Biochemist: The target is a bacterial UPF0033 domain-containing protein, possibly just one domain of it, and the binder is an 84-residue minibinder.

Target: MKYDHFIDAKGKGMCCSTPVTLLSKEFKHVKSGEIVLVVSDRVAMIKDIPAYCSLTKHELIKQEEKDGLLQFWIKKN

Starting binder: VRLNRKKRLFRRTKRMVRRRVREAGKEEAMEIVDELLEVIKKNIEKAEEAEGKSEGEVERAVDNVLRLIRVFLLIVDTLLDTNN

Modelled complex:
């Protein structure tokens, strides 16, 4: 699936840097309509990424799990 | 009980975050913060509507409110550049 930005959040936890924190920082530089792919190995992101999208009103286009990795395609509105 | 505790947490969080934004002098961030706070408030209202339903629906709605508050704080940190 197409994406304009990529975030590798494998190994990122809850303490100092989380996939949501990385996503929020990246979205400062993302233009409206662009798509960010986030990859994480933290099962908590199954709920946290949708919560982020709901809160920010960005679109979660697709969510996929493959080989223990979670992939999220998020469109900035 | 549990929802009331989350409502109090939300009010304290709102007050604390709005103070942080004012002290940082980032007025444009205040507008974003207020929009995010409104989304959380609407989810609290949704959780209040669930209180007359099953225990499972109430538990899920309360957990969702807490998750939104936690995610909101992470976003605020990035808006204020406190994690530089």
């Amino acid at each position: 699936m197409k994406y304009d930005h990529f975030i590798d959040a494998k190994g990122k936890g809850m303490c100092c840097s989380t996939p949501v924190t990385l996503l929020s920082k990246e979205f400062k530089h993302v233009k409206s309509g662009e798509i960010v792919l986030v990859v994480s190995d933290r099962v908590a992101m199954i709920k946290d990424i949708p919560a982020y999208c709901s809160l920010t009103k960005h679109e979660l286009i697709k969510q996929e799990e493959k080989d223990g990795l979670l992939q999220f395609w998020i469109k900035k509105n | 009980v549990r929802l009331n505790r989350k409502k109090r947490l939300f009010r304290r969080t709102k007050r604390m975050v709005r103070r942080r934004v004012r002290e940082a002098g980032k007025e444009e961030a205040m507008e974003i913060v207020d929009e995010l706070l409104e989304v959380i408030k609407k989810n609290i209202e949704k959780a209040e509507e669930a209180e007359g339903k099953s225990e499972g629906e109430v538990e899920r709605a309360v957990d969702n409110v807490l998750r939104l508050i936690r995610v909101f704080l992470l976003i605020v940190d990035t808006l204020l550049d406190t994690n530089n």

Where do they meet?

Structural biologist: At a mostly helical site on the target, with T18, V20, T21, S24, K25 and K28 in one stretch and K47, D48, A51, Y52 and S54 through K57 in another. The binder faces it with helices 2 and 3. All structures and outcomes here are predictions from a model, with no experimental test behind them.

Biochemist: What happens with the binder swaps R67P and V71I, both in helix 3?

Structural biologist: The calculation disfavors this design. R67 forms a salt bridge with target D48 and touches K47 and A51, whereas proline keeps only the K47 contact. I71 adds target V20, D48 and A51 to valine's Y52 and L55, but binder T78 loses its hold on target S24 and K28. Proline may distort the helix, though neither swap is isolated. The starting binder remains the current lead.

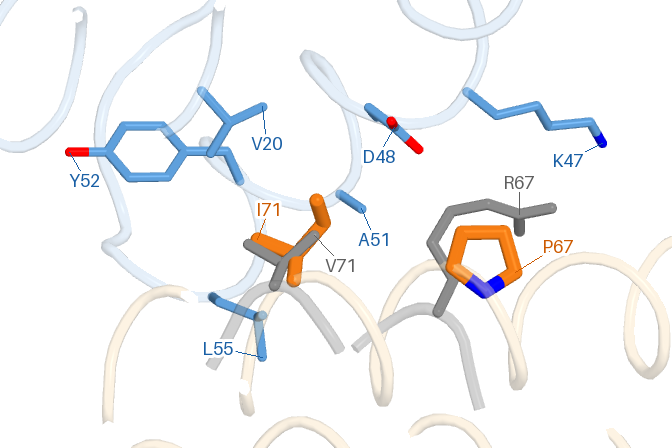
R67P and V71I near target K47, D48 and Y52, with old side chains gray, new ones orange and target residues blue. In every panel, a dashed line is a polar contact in that particular model; only those that persist from model to model count as bonds in the text.

Biochemist: And L74Q with T78V, farther along that helix?

Structural biologist: The pair is predicted to boost binding. L74 touches only target V20, while glutamine keeps that contact, adds T21 and hydrogen-bonds to T18. V78 retains threonine's contacts with target S24 and K25 and its backbone hydrogen bond to K28, trading packing against K28 for T21. A polar tip beside a small hydrophobe plausibly suits these target threonines, which offer both hydroxyl and methyl groups. This becomes the current lead.

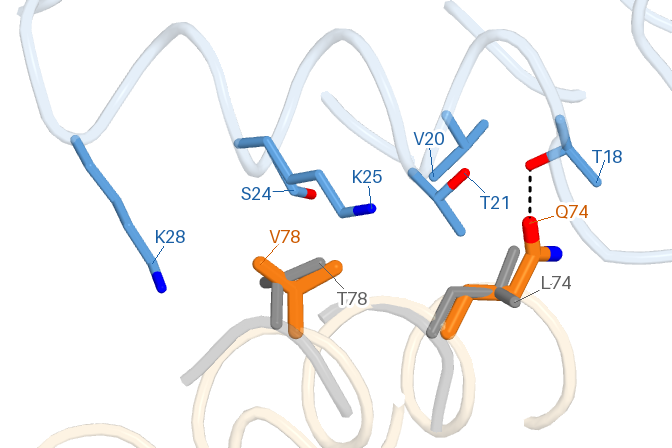
L74Q and T78V with target T18, V20, T21, S24, K25 and K28.

Biochemist: What does V71F do on that background?

Structural biologist: It is predicted to be strongly deleterious. V71 sits mid-interface against target Y52 and L55. Phenylalanine keeps Y52 and reaches V20, D48 and A51 but leaves L55, and binder Q74 loses target T21. The ring is probably too bulky to let the helix settle, so valine stays.

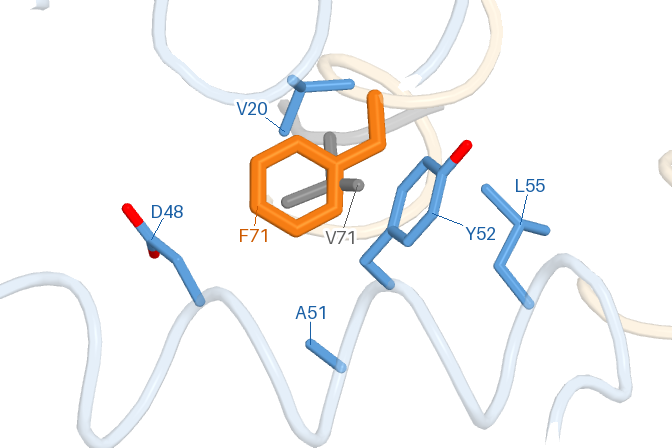
V71F among target V20, D48, A51, Y52 and L55.

Biochemist: How about F72Y and I75M, also in helix 3?

Structural biologist: Together they are predicted to diminish binding. Either ring at 72 only grazes target L55. Methionine extends isoleucine's contact with target Y52 to L55 and T56, while binder L36 loses T56. Ordering a flexible methionine may cost more than it gains, but the tyrosine could also be responsible. Neither is kept.

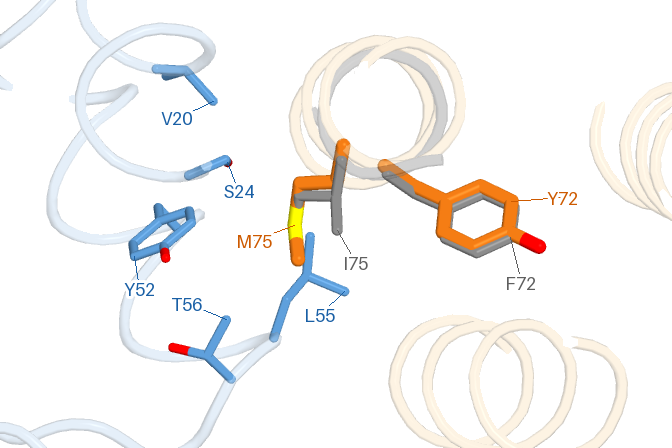
F72Y and I75M near target Y52, L55 and T56.

Biochemist: And I75L with V78D?

Structural biologist: That design is heavily disfavored by the calculation and set aside. Leucine rests against target Y52 just as isoleucine does. D78 gains a hydrogen bond to target S24 but loses the backbone bond to K28, and binder Q74 comes away from target V20 and T21. I suspect the cost of partly burying a charge, although leucine may contribute.

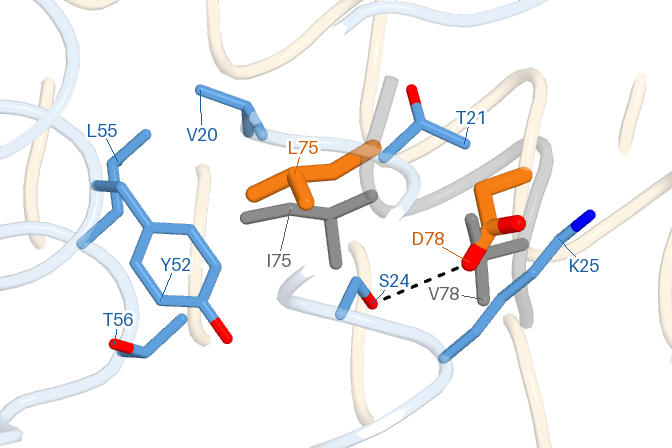
I75L and V78D with target T21, S24, K25 and Y52.

Biochemist: What about R67H and F72M?

Structural biologist: They are predicted to be deleterious, so the current lead stands. Histidine replaces the salt bridge to target D48 with a hydrogen bond and no longer reaches A51, while M72 remains at the fringe of target L55. Binder D63 gains a salt bridge to target K47, and binder V71 adds target D48 and A51, but binder L36 loses target T56. Weaker pairing with D48 is one possible cause.

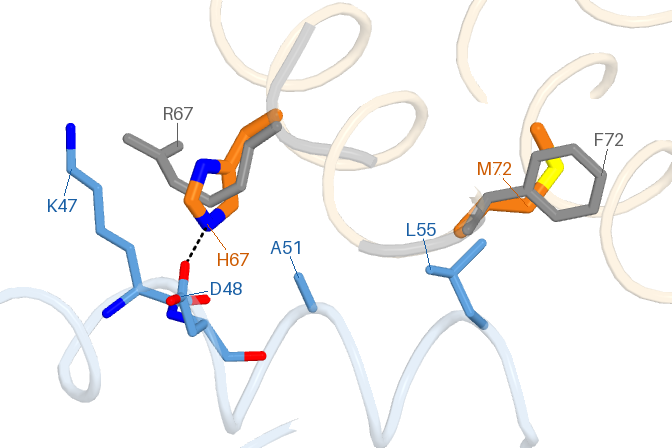
R67H and F72M beside target K47, D48, A51 and L55.

Biochemist: And R67A with N83E, in the binder's tail?

Structural biologist: This combination is predicted to be neutral. Alanine gives up the bridge to target D48, but also removes a positive charge from beside target K47. Salt bridges appear from binder R70 to target D48, binder D63 to target K47 and binder E83 to target K25. These may compensate for the missing arginine. The current lead is unchanged.

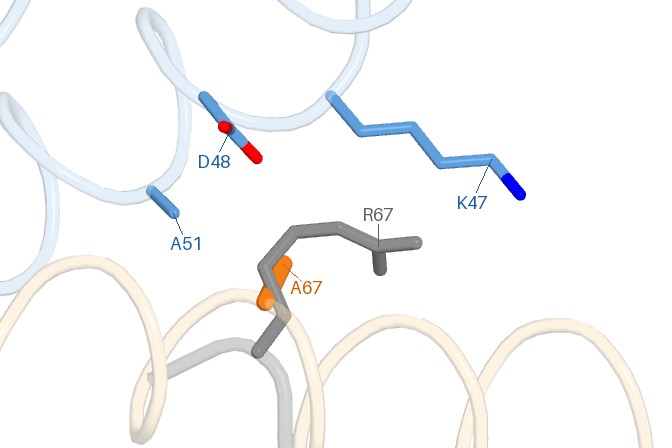
R67A facing target K47, D48 and A51.

Biochemist: What do L36M in helix 2 and T82P in the tail do?

Structural biologist: The calculation favors them. Methionine keeps leucine's contact with target L55 and drops T56, while position 82 makes no lasting target contact as either residue. Binder V71 now also meets target D48 and A51, so helix 3 may sit more snugly, though the credit cannot be divided. Both swaps enter the current lead.

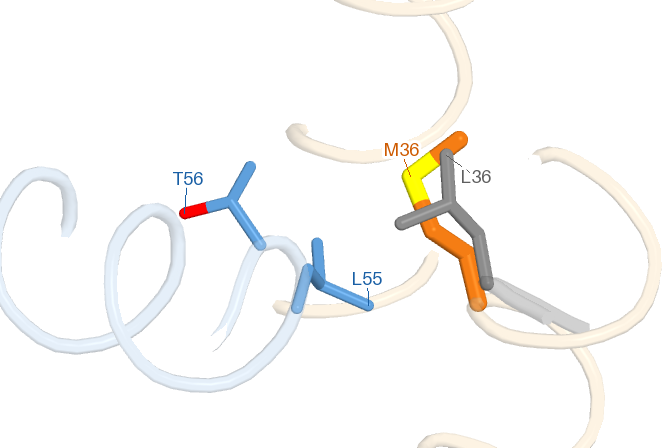
L36M beside target L55 and T56.

Biochemist: How does V71S with Q74M fare?

Structural biologist: It is predicted to diminish binding sharply. Serine touches just target V20, abandoning valine's D48, A51, Y52 and L55. Methionine lies against target T18 and V20, without glutamine's hydrogen bond or T21 contact. Losing hydrophobic packing at the center seems the likeliest cause, but both swaps could matter, and neither carries forward.

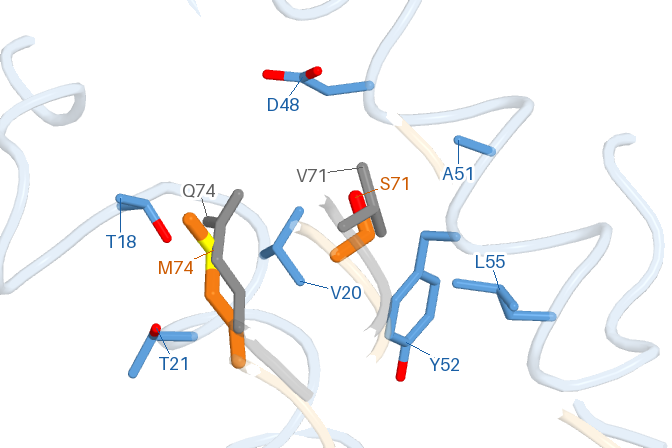
V71S and Q74M with target T18, V20, A51, Y52 and L55.

Biochemist: And V62I, earlier in helix 3?

Structural biologist: The calculation is essentially indifferent. Neither side chain engages the target consistently, so the extra carbon presumably has nothing to add. The current lead keeps valine.

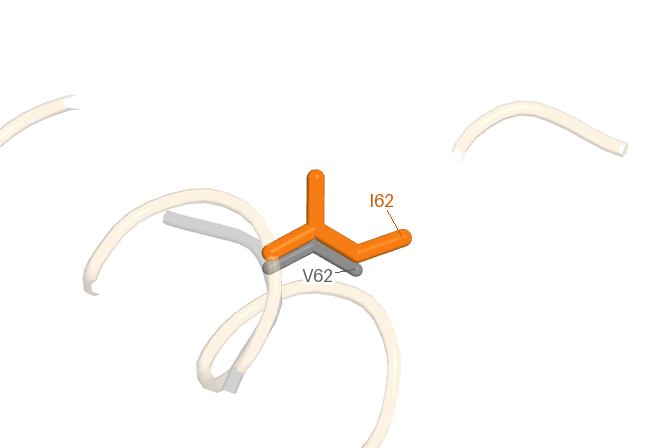
V62I, with no target residue close enough to be drawn.

Biochemist: What about L68W in the same helix?

Structural biologist: It is disfavored by the calculation. Tryptophan retains leucine's contacts with target A51 and L55 and adds S54, but neighboring binder R67 loses target A51. The large ring may crowd that part of the interface, and leucine stays.

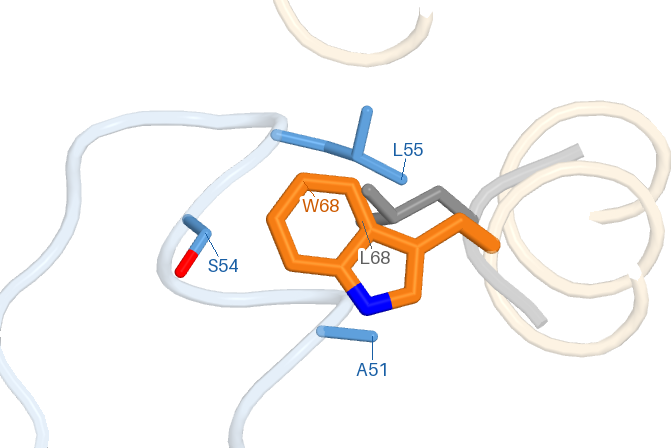
L68W against target A51, S54 and L55.

Biochemist: And I75H on its own?

Structural biologist: That swap is predicted to be neutral. Isoleucine lies against target Y52 and L55. Histidine keeps Y52, exchanges L55 for T56 and hydrogen-bonds to S24, so a polar gain may offset a hydrophobic loss. The current lead retains isoleucine.

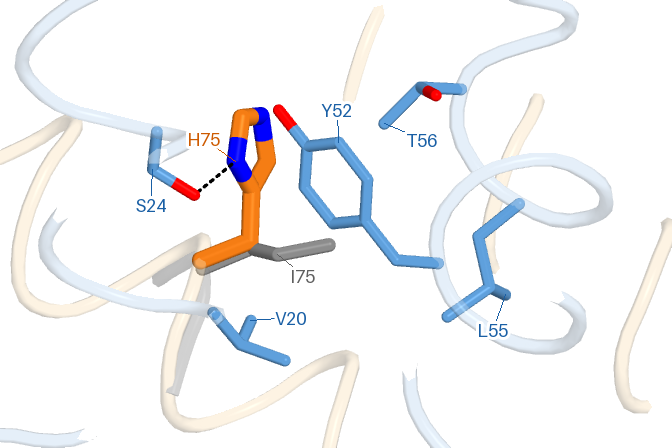
I75H among target S24, Y52, L55 and T56.

Biochemist: What does V1N do, at the binder's N-terminus?

Structural biologist: It is predicted to be beneficial, and it joins the current lead. Neither valine nor asparagine makes a persistent contact with the target, so the contacts do not explain this result.

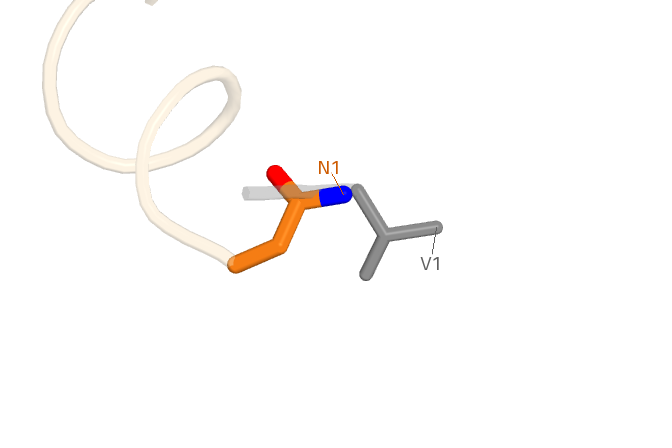
V1N, with the old binder laid onto the new pose and no target residue near enough to draw.

Biochemist: Back in helix 3, how about V71I with Q74L?

Structural biologist: Predicted binding is about the same, and the pair is not adopted. Isoleucine keeps target D48, Y52 and L55 while exchanging A51 for V20. Leucine holds target V20 but loses T21 and the hydrogen bond to T18. The swaps may each be mild or may cancel, but that hydrogen bond appears dispensable here.

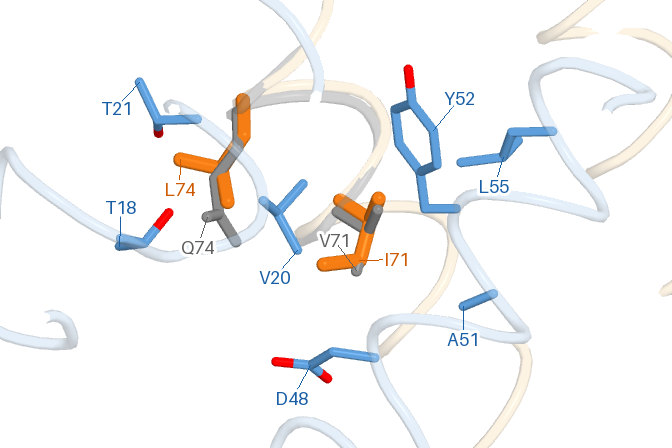
V71I and Q74L with target T18, V20, T21, D48, Y52 and L55.

Biochemist: And I40V in helix 2 with F72S?

Structural biologist: The calculation neither favors nor disfavors this design. The shorter V40 draws back from target L55, S72 only skims it as phenylalanine does, and binder V71 loses target A51. Bulk at 40 and 72 seems to matter little in this pairing. The current lead stands.

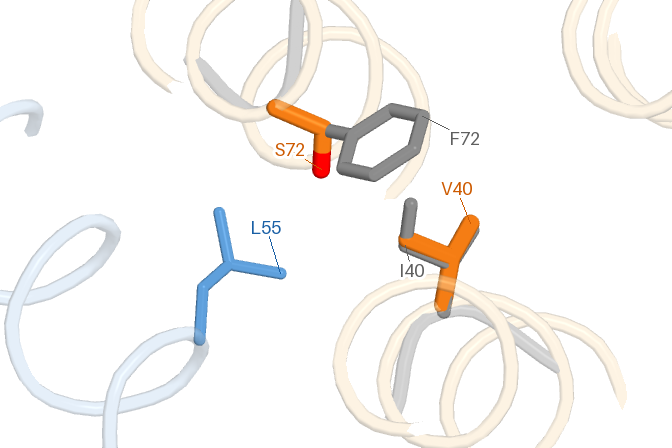
I40V and F72S near target L55.

Biochemist: What happens with V78K?

Structural biologist: It is predicted to be highly deleterious. Lysine still touches target T21 and S24, but loses K25 and the backbone hydrogen bond to K28, and binder Q74 leaves target V20 and T21. Repulsion from the target lysines may contribute. Yet the aspartate design loses the same bond and Q74 contacts, suggesting that either charge fits poorly. Valine stays.

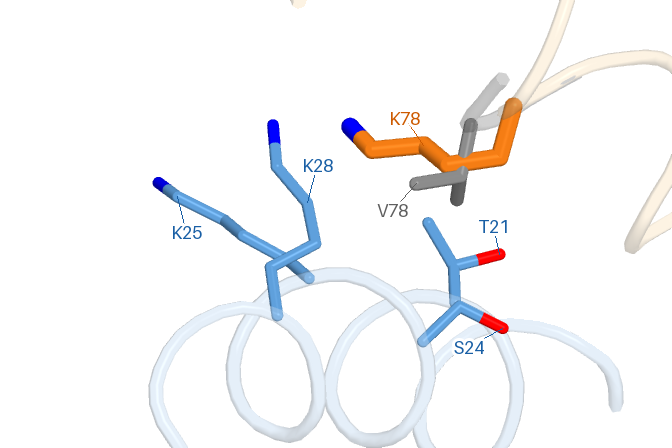
V78K beside target T21, S24, K25 and K28.

Biochemist: And V71R?

Structural biologist: The calculation strongly disfavors it. Valine nestles among target D48, A51, Y52 and L55, but the arginine design cannot be placed reliably, so its contacts are unknown. A long, charged side chain probably cannot fit this largely hydrophobic spot, even with D48 nearby. The swap is dropped.

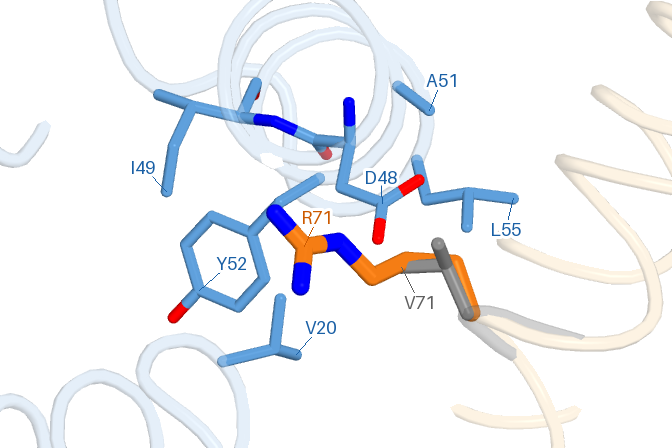
V71R laid onto the earlier design's pose, near target V20, D48, I49, A51, Y52 and L55.

Biochemist: Which design ranks highest overall?

Structural biologist: The one carrying V1N, L36M, L74Q, T78V and T82P. It is strongly favored over the start, and its interface is predicted with confidence.

Final binder: NRLNRKKRLFRRTKRMVRRRVREAGKEEAMEIVDEMLEVIKKNIEKAEEAEGKSEGEVERAVDNVLRLIRVFLQIVDVLLDPNN

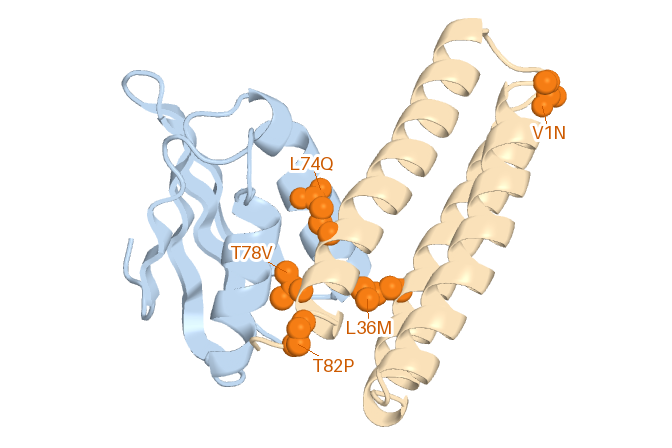
The final complex, with the target pale blue, the binder pale orange and side chains that differ from the start as orange spheres.

Biochemist: So what does this target want from a binder?

Structural biologist: The predictions favor modestly sized hydrophobes around target A51, Y52 and L55, supplied by binder L68, V71 and I75, with M36, V39 and I40 closing in from helix 2. Binder positions 71 and 78 look most demanding. Both suit a small branched hydrophobe such as valine, with 78 keeping its backbone hydrogen bond to target K28.

The polar contacts look more flexible. Binder Q74 hydrogen-bonds to target T18 and binder R67 pairs with target D48, yet each can be replaced in a suitable combination, and position 75 accepts histidine. The predictions argue against a large ring at 68 or 71 and a charge at 71 or 78. Less certainly, since they come in paired swaps, serine at 71 and proline or histidine at 67 are also disfavored.